Antibody Fv recognition of a ComEA family DNA-binding protein

The target is a ComEA family DNA-binding protein from a Methylococcaceae bacterium, or possibly one domain of it: MIKYFIFLLFFSITLHAEPININTSNATEVANALNGIGLKKANAIIDFREKNGPFSSLNELTRVKGIGQKTLNKNQHNINFANP

The starting binder is an antibody Fv: VH: EVQLQESGPSLVKPSQTLSLTCSVTGDTETNGLWSWIRKFPGNKLEYMGYIRYDGITFYHPSLKSRISITRDTSKNQYYLQLNSVTTEDTATYYCARGFPYYWGQGTSVTVSS VL: DIVLTQSPATLSVTPGDSVSLSCRASQSSSNNHHWYQQKSHESPRLLIKYANQLASGIPSRFSGSGSGTDFTLSINSVETEDFGMYFCQQKNLWLVTFGGGTKLEIK

Binder residues carry H: for the heavy chain or L: for the light chain, and target residues have no prefix. Numbering is sequential along each chain and follows no antibody scheme. All structures and binding effects are computed, so experiments could tell a different story.

The site centres on a helix ending in Glu50, Lys51 and Asn52, the loop from Gly53 to Ser56, and a second helix bearing Glu60 and Arg63. At the start, H:Glu29 forms a salt bridge with Lys51, H:Leu33 rests against Asn52 and Gly53, and H:Phe99 shares a backbone hydrogen bond with Glu50. In CDR-H2, H:Arg52 pairs with Glu60 and bonds to Ser56, while H:Tyr53 hydrogen-bonds to Glu60 and Arg63.

1. With H:L33F, predicted affinity rises over the starting design. The phenylalanine in CDR-H1 keeps leucine's contacts with Asn52 and Gly53 and adds both packing and a backbone hydrogen bond with Lys51. Its broad ring probably covers the helix end better, where Gly53 has no side chain in the way. Elsewhere, L:Asn32 gains a hydrogen bond to the Thr24 backbone. This design becomes the running best.

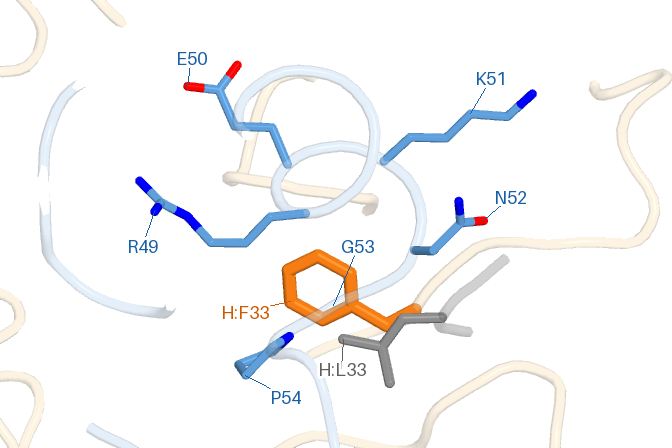
H:L33F beside target residues Arg49 to Pro54, with the old side chain gray, the new one orange and the target blue. Each close-up shows one of several predicted models, with close polar atoms joined by dashes; some don't hold up in repeat predictions, and the text doesn't count them.

2. L:K91T + L:V96W raises predicted affinity again. In CDR-L3, valine has no lasting target contact, whereas tryptophan reaches Pro54, whose ring suits an aromatic partner. L:Thr91 only grazes Thr24, as the lysine does. H:Arg52 gains bonds to the backbone of Asn52 and Gly53, and L:Tyr50 leaves Asn26, Ile46 and Arg49 to lie against Glu50. The tryptophan is the likelier contributor, though neither edit is tested alone. Both are carried forward.

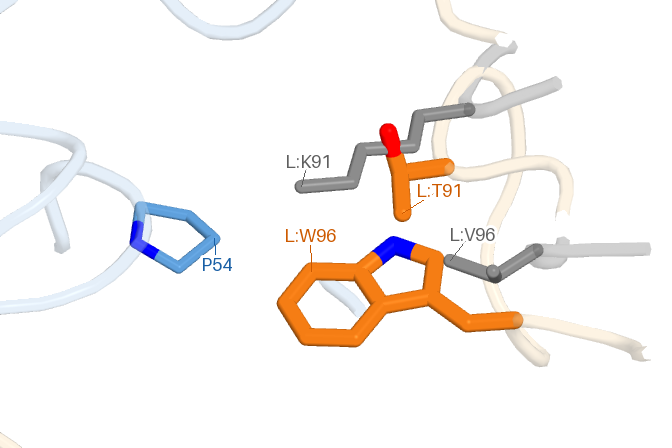
L:K91T + L:V96W, shown with target Pro54.

3. After H:F99I + L:L93Q, predicted affinity falls. H:Phe99 in CDR-H3 lies against Glu50 and bonds to its backbone, but isoleucine does neither, perhaps because its branched shape seats the loop differently. H:Arg52 also loses its bonds to Asn52 and Gly53. Neither L:Leu93 nor the glutamine holds a target contact, which points toward the heavy-chain edit without proving it responsible. The pair is dropped.

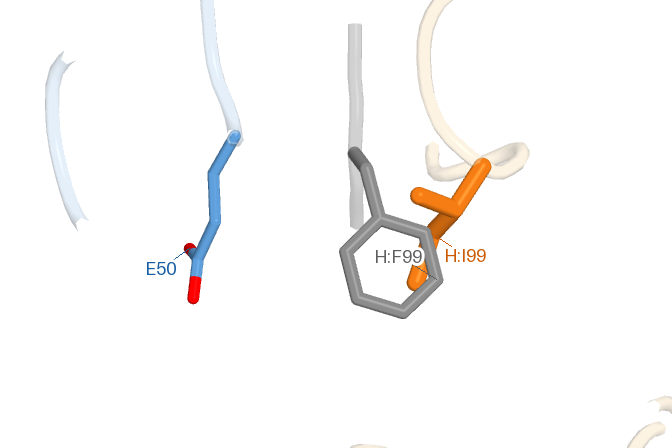
H:F99I, shown with target Glu50.

4. H:Y53L + L:Y50N brings a large fall in predicted affinity. In the running best, H:Tyr53 lies against Asn52 and Arg63 and bonds to Glu60 and Arg63, while L:Tyr50 both touches and bonds to Glu50. Leucine lacks the hydroxyl and asparagine lacks the reach, so two anchors may be weakened at once. The variant cannot be placed reliably on the target, leaving its contacts unknown. Design 2 remains the running best.

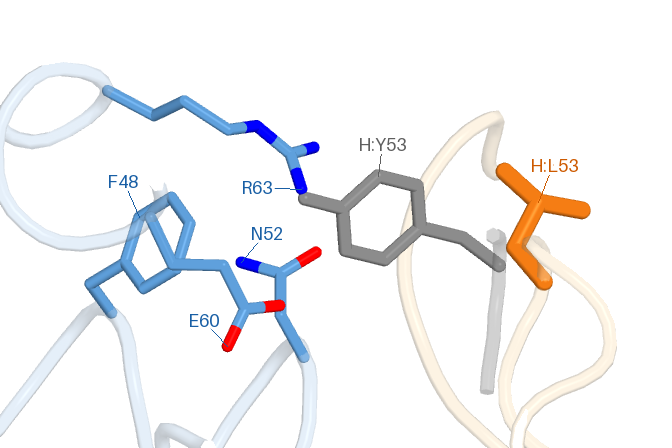
H:Y53L among target Phe48, Asn52, Glu60 and Arg63.

5. The pair H:P100S + L:N92Y lowers predicted affinity. The tyrosine settles against Thr24, which the asparagine only brushes, while serine gives up proline's faint contact with Glu50. H:Phe58 and L:Trp94 both lose Pro84, and H:Arg52 loses its bond to Gly53. These losses may outweigh the gains, which include a bond from H:Tyr101 to Glu50. Neither edit is kept.

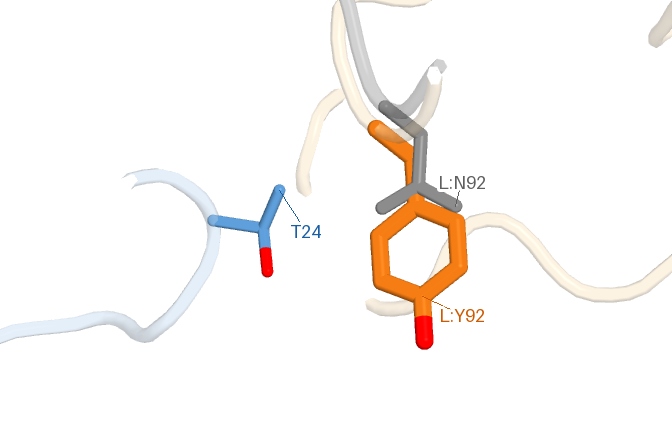
L:N92Y, shown with target Thr24.

6. With H:R52W + L:W94L, predicted affinity falls steeply. H:Arg52 supplies a salt bridge to Glu60 and hydrogen bonds to the backbone of Asn52, Gly53 and Pro54, and L:Trp94 covers Pro84. No dependable arrangement emerges for the variant. A rigid, neutral indole plausibly fits poorly among a carboxylate and backbone carbonyls, although this design cannot separate the two edits. The running best stands.

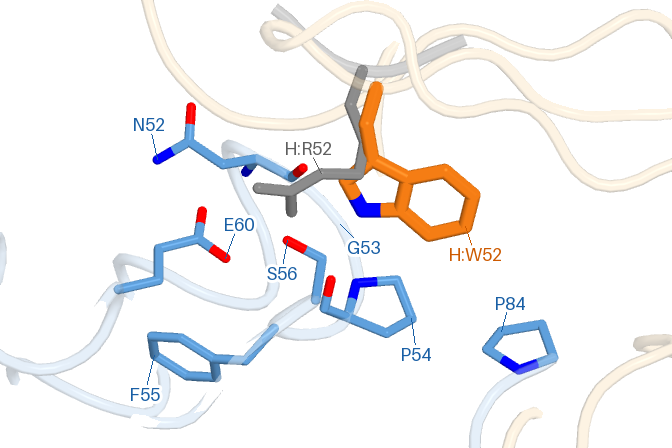
H:R52W, with the variant laid onto the earlier design's pose, near target Asn52 to Ser56, Glu60 and Pro84.

7. H:P100A alone causes a large fall in predicted affinity. Proline scarcely reaches Glu50 and alanine has no stable contact, so direct interactions explain little. Farther away, H:Phe33 loses its backbone bond with Lys51 and H:Arg52 its bonds to Asn52 and Gly53, even as H:Tyr101 engages Glu50. The residue may influence how CDR-H3 seats the rest of the interface. Proline stays.

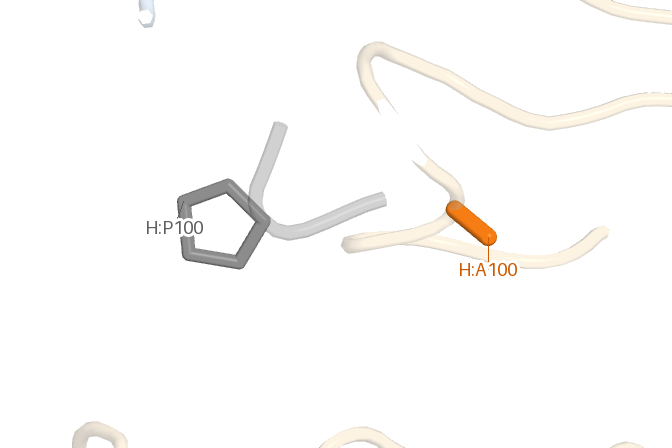
H:P100A, with the old binder laid onto the new pose and no target residue near enough to draw.

8. Under H:G32N + H:Y50F, predicted affinity drops sharply. H:Gly32 bonds to Asn52 through its backbone, whereas the asparagine merely skims Lys51 and Asn52. H:Phe50 preserves the tyrosine's contact with Pro54, but H:Arg52 again lets go of Asn52 and Gly53. A side chain in place of glycine may distort CDR-H1, though the missing hydroxyl could also matter. Both edits are discarded.

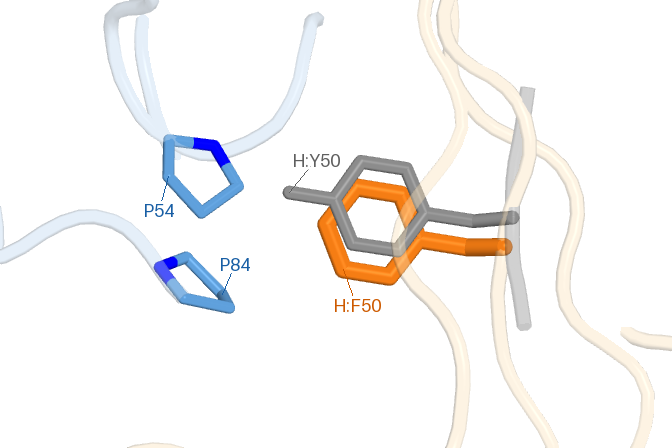
H:Y50F, shown with target Pro54 and Pro84.

9. L:N32D sends predicted affinity far below the running best. The CDR-L1 asparagine sits against Thr24 and bonds to its backbone, while aspartate hardly touches it. Although similar in size, aspartate is charged and lacks the amide's hydrogen-bond donor, a likely handicap if the partner is a carbonyl. The bonds from H:Arg52 to Asn52 and Gly53 also disappear. Asparagine is retained.

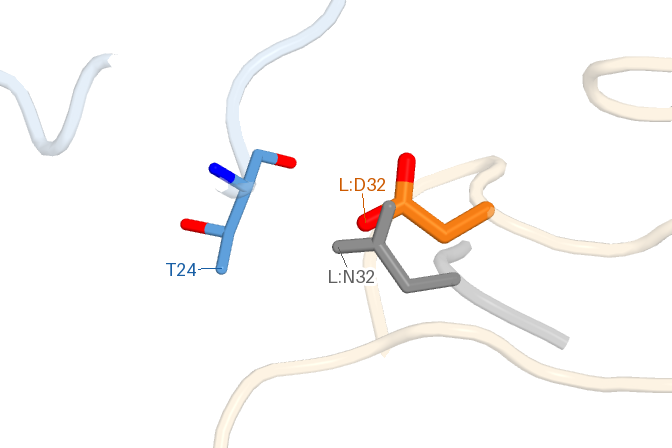
L:N32D, shown with target Thr24.

10. With H:P100V, predicted affinity falls, though less than with alanine. Valine loses the marginal Glu50 contact, H:Arg52 loses its bonds to Asn52 and Gly53, and H:Phe58 leaves Pro84. The effect again appears indirect, and the running best is unchanged.

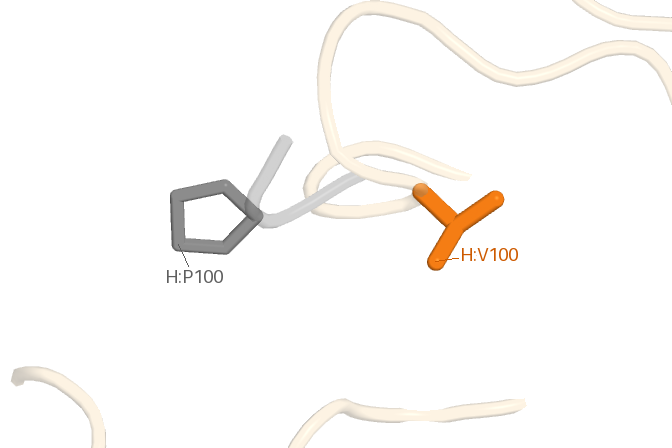
H:P100V, with the old binder laid onto the new pose and no target residue within drawing range.

11. H:Y53R produces a steep fall in predicted affinity. Arginine could in principle pair with Glu60, yet it keeps none of tyrosine's contacts with Asn52, Glu60 or Arg63. Repulsion from Arg63 is one possible reason. Together with design 4, this suggests a site suited to a neutral ring with a polar tip. New bonds to Ser56 and Glu50 elsewhere do not compensate, and tyrosine stays.

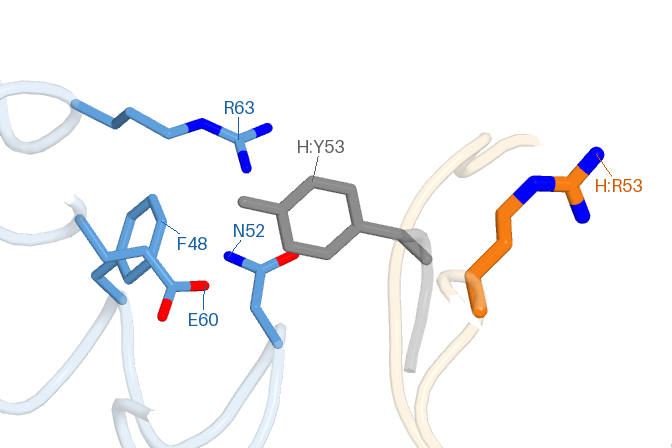
H:Y53R among target Phe48, Asn52, Glu60 and Arg63.

12. For H:Y50L + L:W94F, predicted affinity falls a long way. Leucine still meets Pro54, and phenylalanine touches Pro54 as well as tryptophan's partner Pro84, so local contacts do not explain the result. The binder shifts, however, breaking the bonds from H:Phe33 to Lys51 and from H:Arg52 to Asn52 and Gly53. The smaller side chains may keep their packing at the expense of the overall alignment. Design 2 is still the running best.

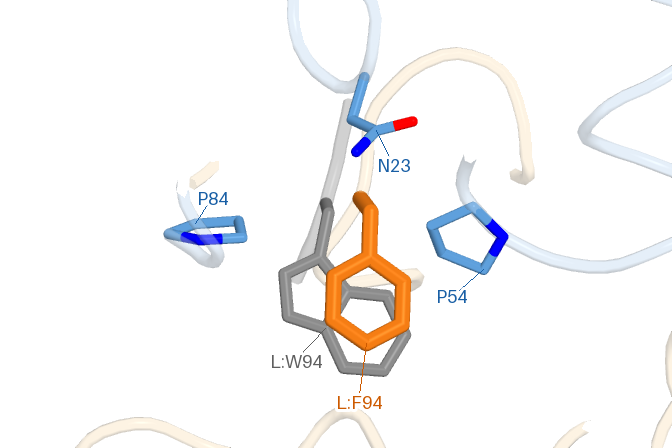
L:W94F, with the old binder laid onto the new pose, near target Asn23, Pro54 and Pro84.

13. With H:R52K + L:W94L, predicted affinity rises. Lysine keeps the Glu60 salt bridge and the bond to the Pro54 backbone. It lacks arginine's bonds to Asn52 and Gly53, so these appear dispensable, despite vanishing in many weaker designs. L:Leu94 meets Asn83 instead of Pro84, H:Phe58 also leaves Pro84, and H:Tyr53 gains packing against Glu60. Design 6 contains the same leucine, so the comparison strongly favors lysine over tryptophan at H:52, probably for its charge and flexibility. Which edit drives the gain over design 2 is unresolved. This design becomes the running best.

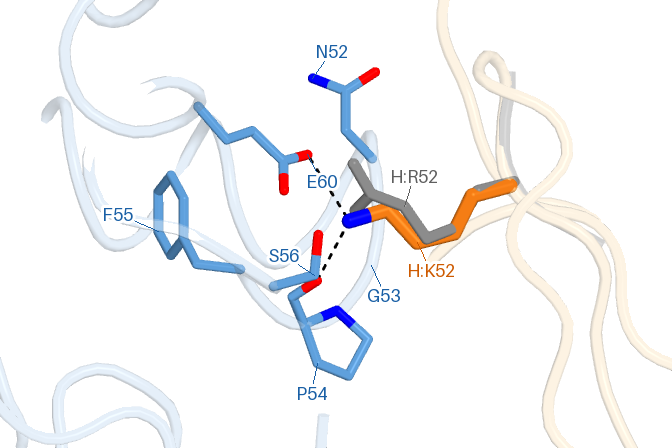
H:R52K beside target Asn52 to Ser56 and Glu60.

14. H:T28S + H:P100L leaves predicted affinity about level. Neither threonine nor serine at H:28 engages the target. Leucine loses proline's light touch on Glu50, while H:Tyr101 gains a bond there. Proline is therefore replaceable in this setting, whether because of leucine itself, the accompanying serine or the edits from design 13. The pair is not adopted.

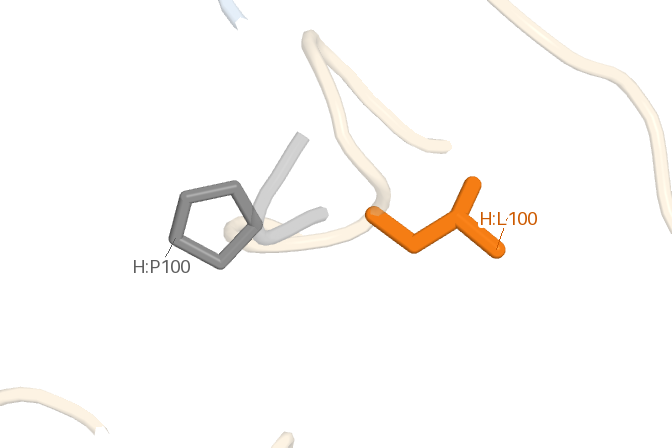
H:P100L, with the old binder laid onto the new pose and no target residue close enough to show.

15. After L:L94Y, predicted affinity is essentially unchanged. Tyrosine keeps leucine's contact with Asn83 and adds Pro84. These residues end the target chain and may be mobile, which could limit the value of covering them. Leucine is retained.

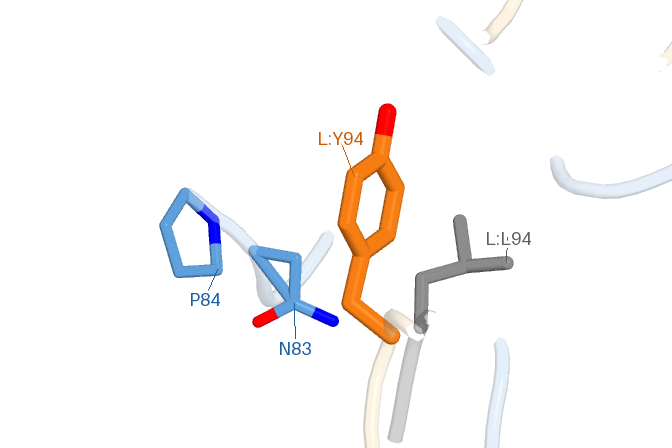
L:L94Y, shown with target Asn83 and Pro84.

Design 13 is the best overall, combining H:L33F + H:R52K + L:K91T + L:W94L + L:V96W. Its interface is modelled with confidence, and its predicted affinity is far above that of the start.

Its sequence is: VH: EVQLQESGPSLVKPSQTLSLTCSVTGDTETNGFWSWIRKFPGNKLEYMGYIKYDGITFYHPSLKSRISITRDTSKNQYYLQLNSVTTEDTATYYCARGFPYYWGQGTSVTVSS VL: DIVLTQSPATLSVTPGDSVSLSCRASQSSSNNHHWYQQKSHESPRLLIKYANQLASGIPSRFSGSGSGTDFTLSINSVETEDFGMYFCQQTNLLLWTFGGGTKLEIK

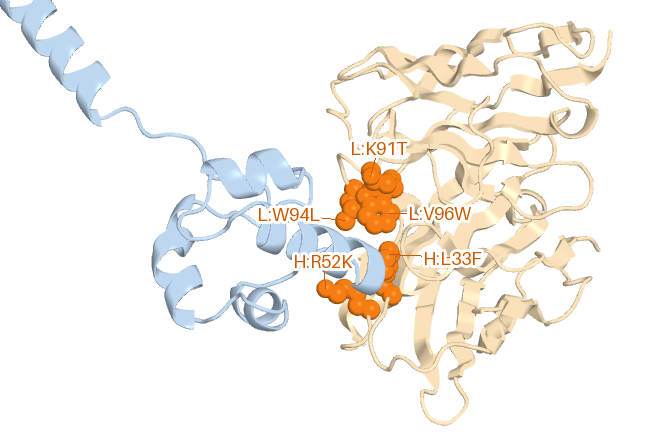
The final complex, with the target pale blue, the binder pale orange and side chains that differ from the start as orange spheres.

The predictions favor a binder that surrounds the stretch from Glu50 to Pro54 with aromatic rings: H:Phe33 over Lys51 to Gly53, H:Tyr50 and L:Trp96 against Pro54, and H:Phe99 and L:Tyr50 at Glu50. They also favor a flexible positive side chain at H:52 for Glu60, tyrosine at H:53 to bridge Glu60 and Arg63, and a neutral amide at L:32 for the Thr24 backbone. Glycine at H:32 and proline at H:100 are the cautious choices, while L:94 accepts leucine or tyrosine. The changes to avoid, on these predictions, are tryptophan at H:52, arginine at H:53, aspartate at L:32, small replacements for H:Pro100, and trading the central aromatic rings for smaller side chains.